# Recognition of ribosomal protein bS6 by an antibody Fv

A loop tyrosine, contacted by both antibody chains, marked this site on small ribosomal subunit protein bS6 from Haemophilus ducreyi. Every structure and binding outcome below was predicted, and none was measured.

Target: MRHYEIVFMVHPDQSEQVPAMIERYTASVTEAGGQVHRLEDWGRRQLAYPINKLHKAHYVLMNVEAPKSVIDELETNFRYNDAVLRNLIVHTKAAVKEASLMAKAKESKTTEVVAEVESKEASE

Starting Fv: VH: QVQLVQSGAEVKKPGASVKVSCKGSGYFSPYDFTHWVRQAPGQRLEWIGEIDPNNNVPKYNQKFKGRVTLTVDISASTAYMELSSLRSEDTAVYYCARIEFDFETDTWYAIWGQGTLVTVSS VL: DVVMTQSPLSLPVTPGEPASISCRSSQSVTSFFGDYFLNWYLQKPGQSPQLLIYGASYRASGVPDRFSGSGSGTDFTLKISRVEAEDVGVYYCMQTLPTPQTFGQGTKVEIK

Predicted structure:
Amino acid sequence: MRHYEIVFMVHPDQSEQVPAMIERYTASVTEAGGQVHRLEDWGRRQLAYPINKLHKAHYVLMNVEAPKSVIDELETNFRYNDAVLRNLIVHTKAAVKEASLMAKAKESKTTEVVAEVESKEASE
Amino acid sequence: QVQLVQSGAEVKKPGASVKVSCKGSGYFSPYDFTHWVRQAPGQRLEWIGEIDPNNNVPKYNQKFKGRVTLTVDISASTAYMELSSLRSEDTAVYYCARIEFDFETDTWYAIWGQGTLVTVSS
Amino acid sequence: DVVMTQSPLSLPVTPGEPASISCRSSQSVTSFFGDYFLNWYLQKPGQSPQLLIYGASYRASGVPDRFSGSGSGTDFTLKISRVEAEDVGVYYCMQTLPTPQTFGQGTKVEIK
């Protein structure tokens, strides 16, 4: 078992596939006796520069502890899935569980927006 | 080239709301984010938020603490920013902006609305 | 929030000479892919801002090649190789990685 950090970008038109992809990848890790230490779905984000004429992509971050065979399977899946624009898999020395800057900002904004809407509806 | 045309200047009292429109013209992709930025007199540019027209989901600067609402009407090619519970420090020029792609050079360019002056005074 | 700090805040220049503006972020604005989420804008007097540089170093469409951007991590630079009269205005750096996206204070470039 080694620790890996995995980032992948999904074509924005294929964002609806992302929950199923995450579920499948998570299952592959846990079924092999590994663990998912951090999982962040960043949603659609504007890129820093155009990739394949696209302005945005759906980003996912995963930190896993898994056998190399699982990682090789994931790399193959990314390679043959036309919805995956880019991916990066790196070895890490240890589990990473702390939320990234991106997850903290996204979760806070989403929670406050929902609470604001519910509050306004209650007062009407 | 795409243009963004904003609604006209507004004068409001404290506690009121304002809704600024931003209408796109020309060739136009409905899937790009619309950003909202403001500039108070003599101050730096300040990001208000952005909205993804594909699912009508905004992201906001928390400084506004739920006073701002961003929406898009794709069929009208128009984005909206509503700011409620106005204060005197909300006096600013409000801009909408979009990033577009230049197919001849494979580079981005930005399109900004002309700006909408919102004045909040008692 | 990521604080963007520009230096200098006022930059008087002689036409035909180079100019350089520094932008420093309080946190890295680099993605996990190594992409830099750093833009430069120019706001000419009385106008809407215009995009000069995106991704730290890519010139926007129509921007003259006398403008260049560089940097990494937390330290970024905009250079103008030969300042022209039309380059006067306020220059802003902006990070676009975490929410809220944030601007620097601005650097006012004026002709001496």
């Amino acid at each position: 078992m080694r620790h890996y950090e995995i980032v992948f970008m999904v074509h924005p038109d294929q964002s609806e596939q992302v929950p199923a992809m995450i579920e499948r990848y998570t299952a592959s890790v846990t079924e092999a006796g590994g663990q998912v230490h951090r999982l962040e779905d960043w949603g659609r984000r504007q890129l820093a520069y155009p990739i394949n004429k696209l302005h945005k992509a759906h980003y996912v971050l995963m930190n896993v502890e898994a056998p190399k065979s699982v990682i090789d399977e994931l790399e193959t899946n990314f390679r043959y899935n036309d919805a995956v624009l880019r991916n990066l898999i790196v070895h890490t020395k240890a589990a990473v569980k702390e939320a990234s800057l991106m997850a903290k900002a996204k979760e806070s904004k989403t929670t406050e927006v929902v609470a604001e809407v519910e509050s306004k509806e209650a007062s009407e | 080239q795409v243009q963004l045309v904003q609604s006209g200047a507004e004068v409001k009292k404290p506690g009121a709301s304002v809704k600024v429109s931003c209408k796109g013209s020309g060739y136009f992709s409905p899937y790009d984010f619309t950003h909202w930025v403001r500039q108070a007199p003599g101050q730096r540019l300040e990001w208000i938020g952005e909205i993804d027209p594909n699912n009508n989901v905004p992201k906001y600067n928390q400084k506004f603490k739920g006073r701002v609402t961003l929406t898009v009407d794709i069929s009208a090619s128009t984005a909206y920013m509503e700011l409620s519970s106005l204060r005197s420090e909300d006096t600013a020029v409000y801009y909408c902006a979009r990033i577009e792609f230049d197919f001849e050079t494979d580079t981005w360019y930005a399109i900004w609305g002309q700006g909408t002056l919102v004045t909040v005074s008692s | 929030d990521v604080v963007m700090t520009q230096s200098p805040l006022s930059l008087p220049v002689t036409p035909g000479e180079p100019a350089s503006i520094s932008c420093r972020s309080s946190q890295s604005v680099t993605s996990f892919f190594g992409d830099y989420f750093l833009n430069w804008y120019l706001q000419k007097p009385g106008q809407s801002p215009q995009l000069l540089i995106y991704g730290a170093s890519y010139r926007a469409s129509g921007v003259p090649d006398r403008f260049s951007g560089s940097g990494s991590g937390t330290d970024f630079t905009l250079k103008i190789s030969r300042v022209e009269a039309e380059d006067v205005g306020v220059y802003y750096c902006m990070q676009t990685l975490p929410t809220p996206q944030t601007f620097g204070q601005g650097t006012k470039v004026e002709i001496k």

Binder residues carry HC (heavy chain) or LC (light chain) and are numbered sequentially along each chain; unprefixed residues belong to the target. Each candidate was compared with the parent sequence, the best design up to that point.

## The basic patch and the tyrosine loop

The first candidate combined HC D32K and HC D52K. HC D32 had hydrogen-bonded to H55, and HC D52 had formed salt bridges with R44 and K56. The takeaway was that predicted binding deteriorated sharply. No reliable pose emerged, plausibly because the lysines faced a positively charged patch.

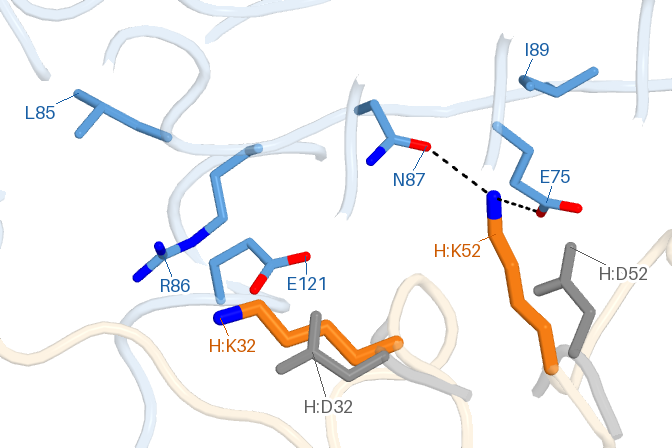
HC D52K and HC D32K are shown with target E75, L85, R86, N87, I89 and E121, the old binder overlaid on the new pose (old side chains gray, new orange, target blue). These views use one predicted model apiece and draw its polar contacts as dashes; a bond that most other predictions lack is treated as absent in the text.

HC N54D, LC F33Y and LC G55T came next. HC N54 had touched R44, LC G55 had grazed A48, and LC F33 had nestled among V7, M9, Y59 and R86 through L88. This combination greatly worsened modelled binding. The pose was uncertain; a hydroxyl may have suited that largely nonpolar pocket poorly, though no change was isolated.

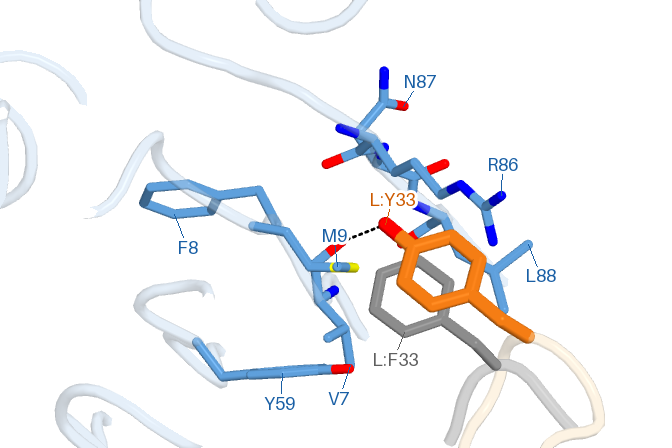
LC F33Y is shown with target V7, M9, Y59, R86 and L88.

HC D32L and HC W108F replaced the H55 partner and a tryptophan spanning L47 through P50 and H55. By the model's reckoning, this was a far weaker binder than the parent sequence. It found no dependable placement, perhaps for want of the hydrogen bond and the broader ring.

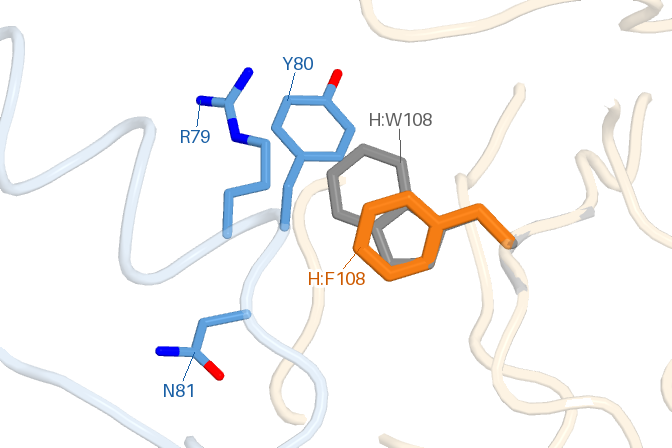
HC W108F is shown with target R79, Y80 and N81, the old binder overlaid on the new pose.

HC Y31D altered a residue with a backbone hydrogen bond to K56, while LC Y54I removed a ring from Y49 and P50. Relative to the parent sequence, the predicted interaction was weaker. HC D31 formed salt bridges with R44 and K56 but approached acidic D13, LC I54 only brushed A48, and HC D32 released H55. Repulsion and lost packing probably outweighed the gains.

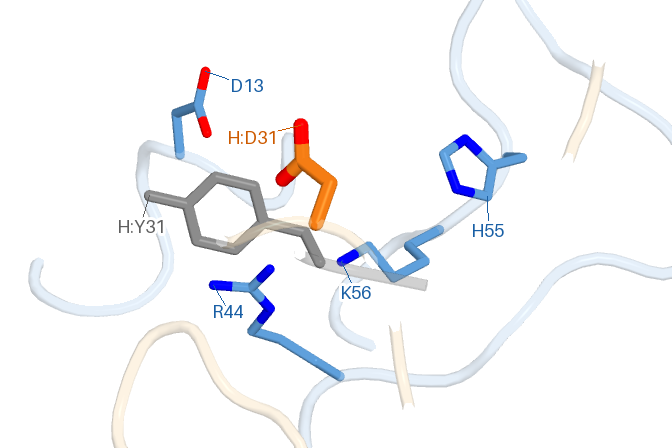
HC Y31D is shown with target D13, R44, H55 and K56.

LC Y54L replaced the same ring, alongside HC E100T at a position skimming H55. In computed standing, the pair fell far below the parent sequence. No trustworthy pose remained to explain why, although lost packing on Y49 and P50 may have contributed.

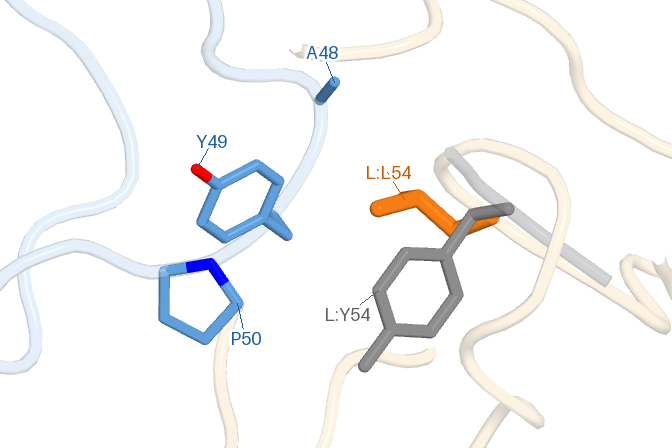
LC Y54L is shown with target A48, Y49 and P50.

## The sheet face and the helical segment

HC P53W changed a residue without steady target contact, and LC L97Y one that touched M102 and made a backbone hydrogen bond to R45. The upshot was a steep decline in expected binding. The complex was poorly defined, and crowding by either larger ring was only a possible cause.

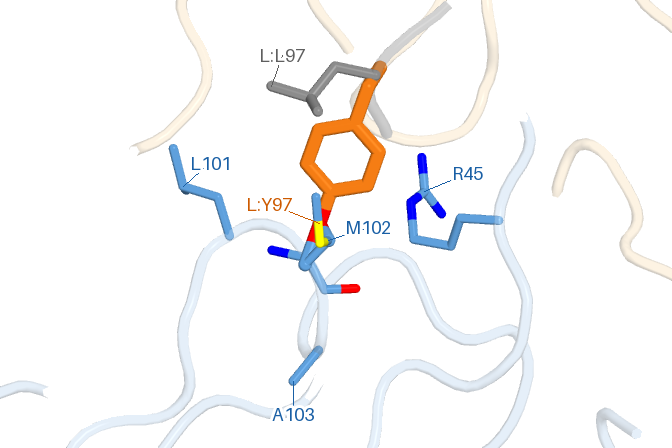
LC L97Y is shown with target R45, L101, M102 and A103.

LC F32P removed a ring lying against E5, V7, W42 and L61, while LC P98Y replaced a proline on L101. Together they greatly improved predicted binding and entered the parent sequence. In a shifted pose, LC P32 retained V7 and W42, and LC Y98 covered both L101 and M102. Proline may have stiffened its loop while tyrosine buried more nonpolar surface, but their contributions were not separated.

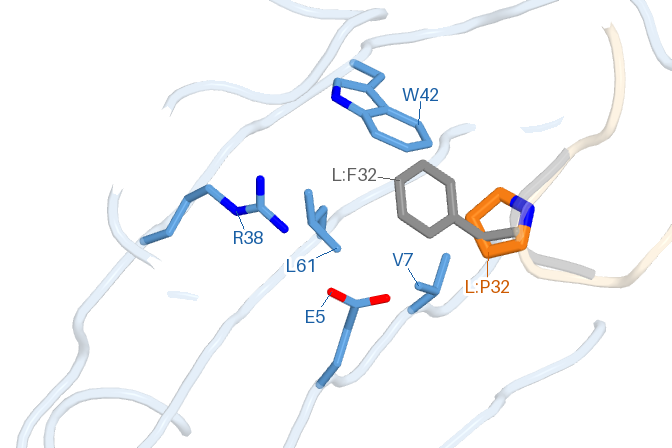
LC F32P is shown with target E5, V7, W42 and L61.

## The central strand and its flanks

HC D52K reversed the charge facing R44 and K56, and LC F37Y added a hydroxyl to the ring on L47 and A48. The model judged this candidate a much weaker binder. No credible pose formed, as with the earlier HC D52K candidate, again suggesting charge repulsion.

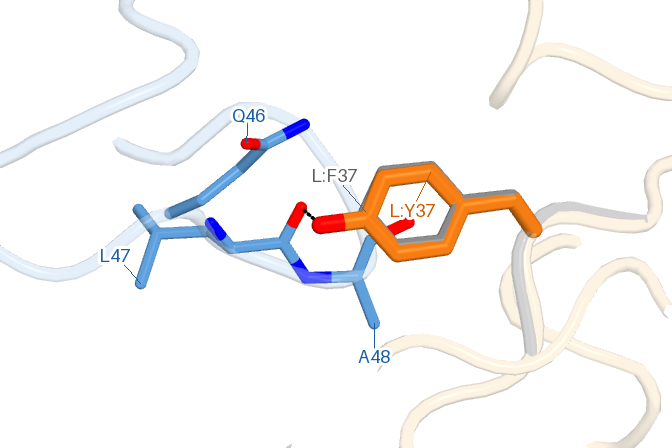
LC F37Y is shown with target Q46, L47 and A48, the old binder overlaid on the new pose.

HC F33D and HC F101L replaced two rings, the first against R45, Q46 and K56, the second against P50, K53 and H55. The computed interaction was stronger than the parent sequence's, and both changes were carried forward. The pose moved, HC D33 formed a salt bridge with K56, and HC L101 kept P50 and K53. Better charge pairing was a likely contributor, though neither change was tested alone.

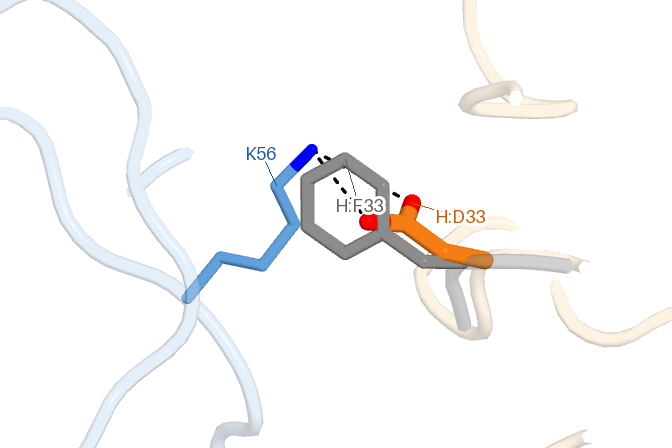
HC F33D is shown with target K56, the old binder overlaid on the new pose.

HC N54Y changed a residue now only grazing R44, and HC P58T one lacking steady contact. In predicted binding, the pair roughly matched the parent sequence, which was retained. HC Y54 lay against R44 and hydrogen-bonded to E16, while HC T58 bonded to T111. HC Y31 lost contacts with P12 and D13, possibly cancelling those gains.

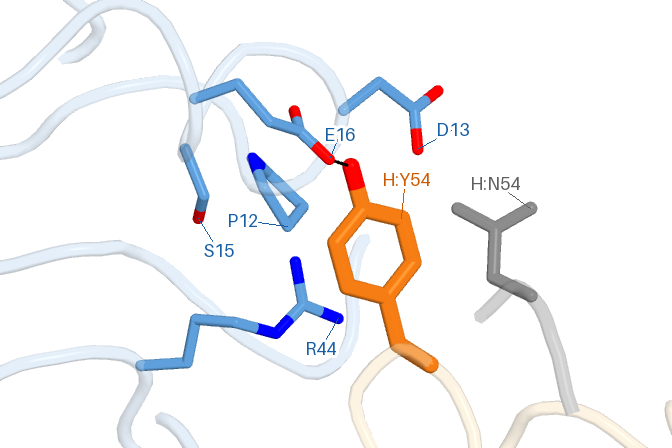
HC N54Y is shown with target P12, D13, E16 and R44.

HC E50L, at a position with no regular target partner, accompanied LC F37M, at the ring on L47 and A48. The result was poorer modelled binding. HC L50 brushed Q46, LC M37 touched Q46 through A48, and HC Y31 lost P12 and D13. Flexible methionine may have fitted less snugly than phenylalanine, but the contacts gave no clear explanation.

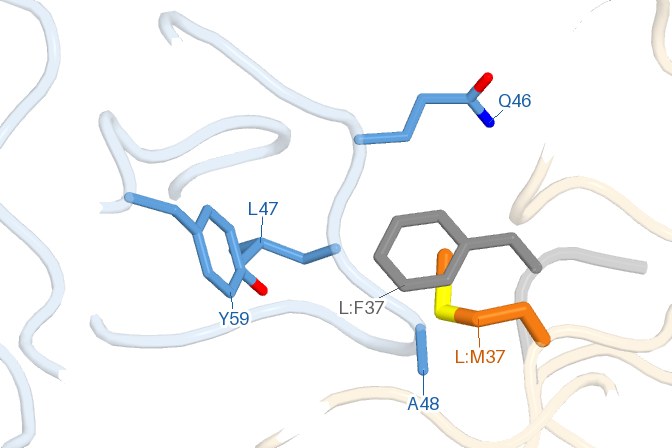
LC F37M is shown with target Q46, L47, A48 and Y59.

LC F37A and LC Y58N removed the rings on L47 and A48 and on Y49, respectively. This pairing severely worsened expected binding. LC A37 scarcely reached A48, and LC N58 scarcely reached Y49, suggesting that the small side chains left this loop poorly covered.

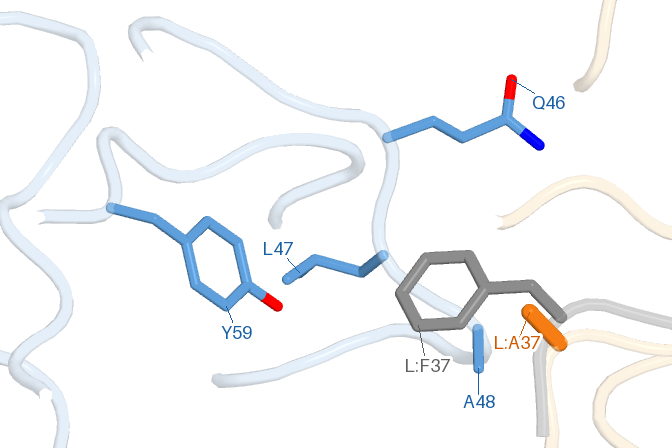
LC F37A is shown with target Q46, L47, A48 and Y59.

## The polar rim and the loop around P50

HC N54Y and HC P58T returned with LC S31D. Of the old residues, only HC N54 had even a light regular contact, with R44. By the model's estimate, this was a slightly stronger binder, and it became the parent sequence. HC Y54 again met E16 and R44, HC T58 made no steady contact, and LC D31 hydrogen-bonded to Y59. Since the HC pair alone had been neutral, the small gain pointed to LC S31D in this setting, perhaps through that bond.

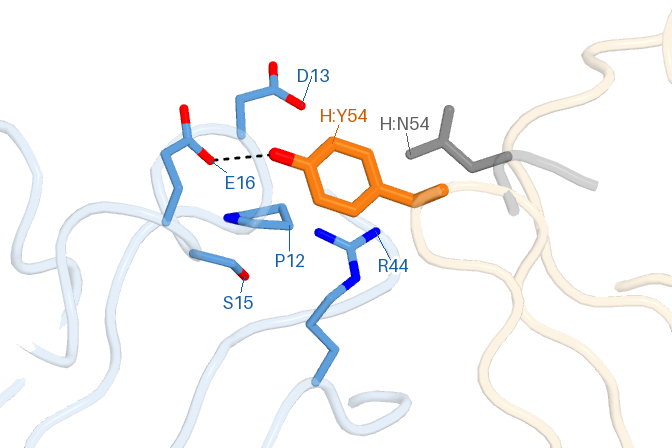
HC N54Y is shown with target P12, D13, S15, E16 and R44.

LC Y54E replaced the ring on Y49 and P50, and LC T99Y enlarged a residue skimming A105. The predicted interaction was neither clearly stronger nor weaker, so the parent sequence stayed. In a shifted pose, LC E54 touched Y49 and hydrogen-bonded to H55, while LC Y99 rested on R45 and A105. These contacts may have compensated for the lost ring.

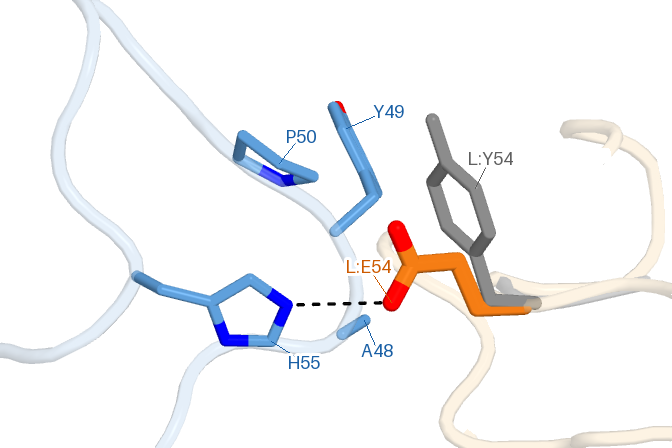
LC Y54E is shown with target A48, Y49, P50 and H55.

HC D33N, HC W108I and LC F37M altered a salt-bridge partner of K56, the tryptophan spanning Q46 through P50 and H55, and the ring on L47 and A48. In computed binding, the set underperformed the parent sequence. The pose shifted; HC N33 hydrogen-bonded to K56 and LC M37 kept both neighbours, but HC I108 reached only P50. Lost charge and coverage were both plausible causes.

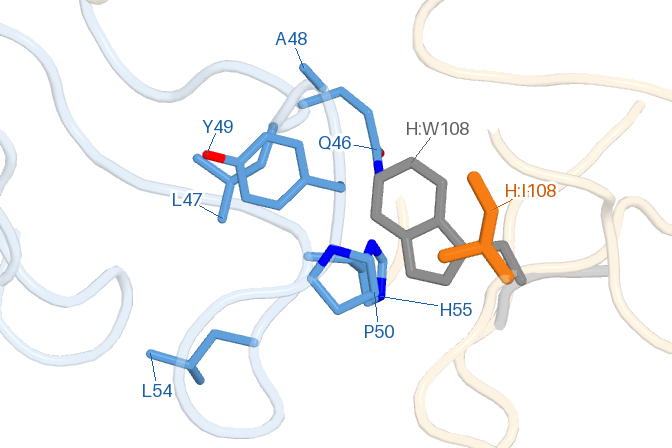
HC W108I is shown with target Q46 through P50, L54 and H55.

HC Y54A, HC I99L and HC L101Y followed. HC Y54 had engaged E16 and R44, HC I99 had made a backbone hydrogen bond to H55, and HC L101 had touched P50 and K53. The model rated this a slightly weaker binder. In an altered pose, HC L99 met Q46 and HC Y101 added H55, but HC A54 merely grazed R44, and HC F103 and HC D106 released K53. The losses may have narrowly exceeded the gains.

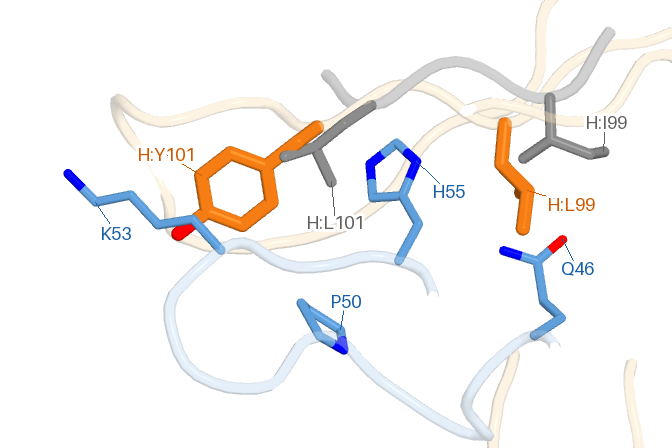
HC L101Y and HC I99L are shown with target Q46, P50, K53 and H55.

## The whole interface

The best design carried HC F33D, HC N54Y, HC P58T, HC F101L, LC S31D, LC F32P and LC P98Y. It was predicted to bind far better than the start, with a confidently modelled interface.

Final Fv: VH: QVQLVQSGAEVKKPGASVKVSCKGSGYFSPYDDTHWVRQAPGQRLEWIGEIDPYNNVTKYNQKFKGRVTLTVDISASTAYMELSSLRSEDTAVYYCARIELDFETDTWYAIWGQGTLVTVSS VL: DVVMTQSPLSLPVTPGEPASISCRSSQSVTDPFGDYFLNWYLQKPGQSPQLLIYGASYRASGVPDRFSGSGSGTDFTLKISRVEAEDVGVYYCMQTLYTPQTFGQGTKVEIK

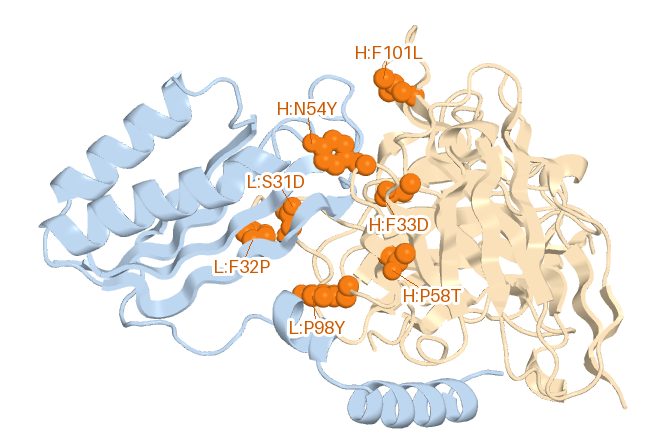
The final complex is shown with the target pale blue, the binder pale orange and the changed side chains as orange spheres.

The predictions favored acidic side chains at HC 33 and HC 52, facing the R44 and K56 patch. They favored broad aromatic cover of L47 through P50 by HC W108, LC F37 and LC Y58, with LC F33 in the pocket beside V7 and M9. The largest gain came from pairing proline at LC 32 with tyrosine at LC 98, while a hydrogen-bond acceptor at LC 31 appeared to add a little.

They disfavored candidates with lysine facing the basic patch, smaller residues at HC 108, replacements for LC F37, or aliphatic side chains at LC 54. Because changes came in groups, these preferences were firmer for the combinations than for any single position.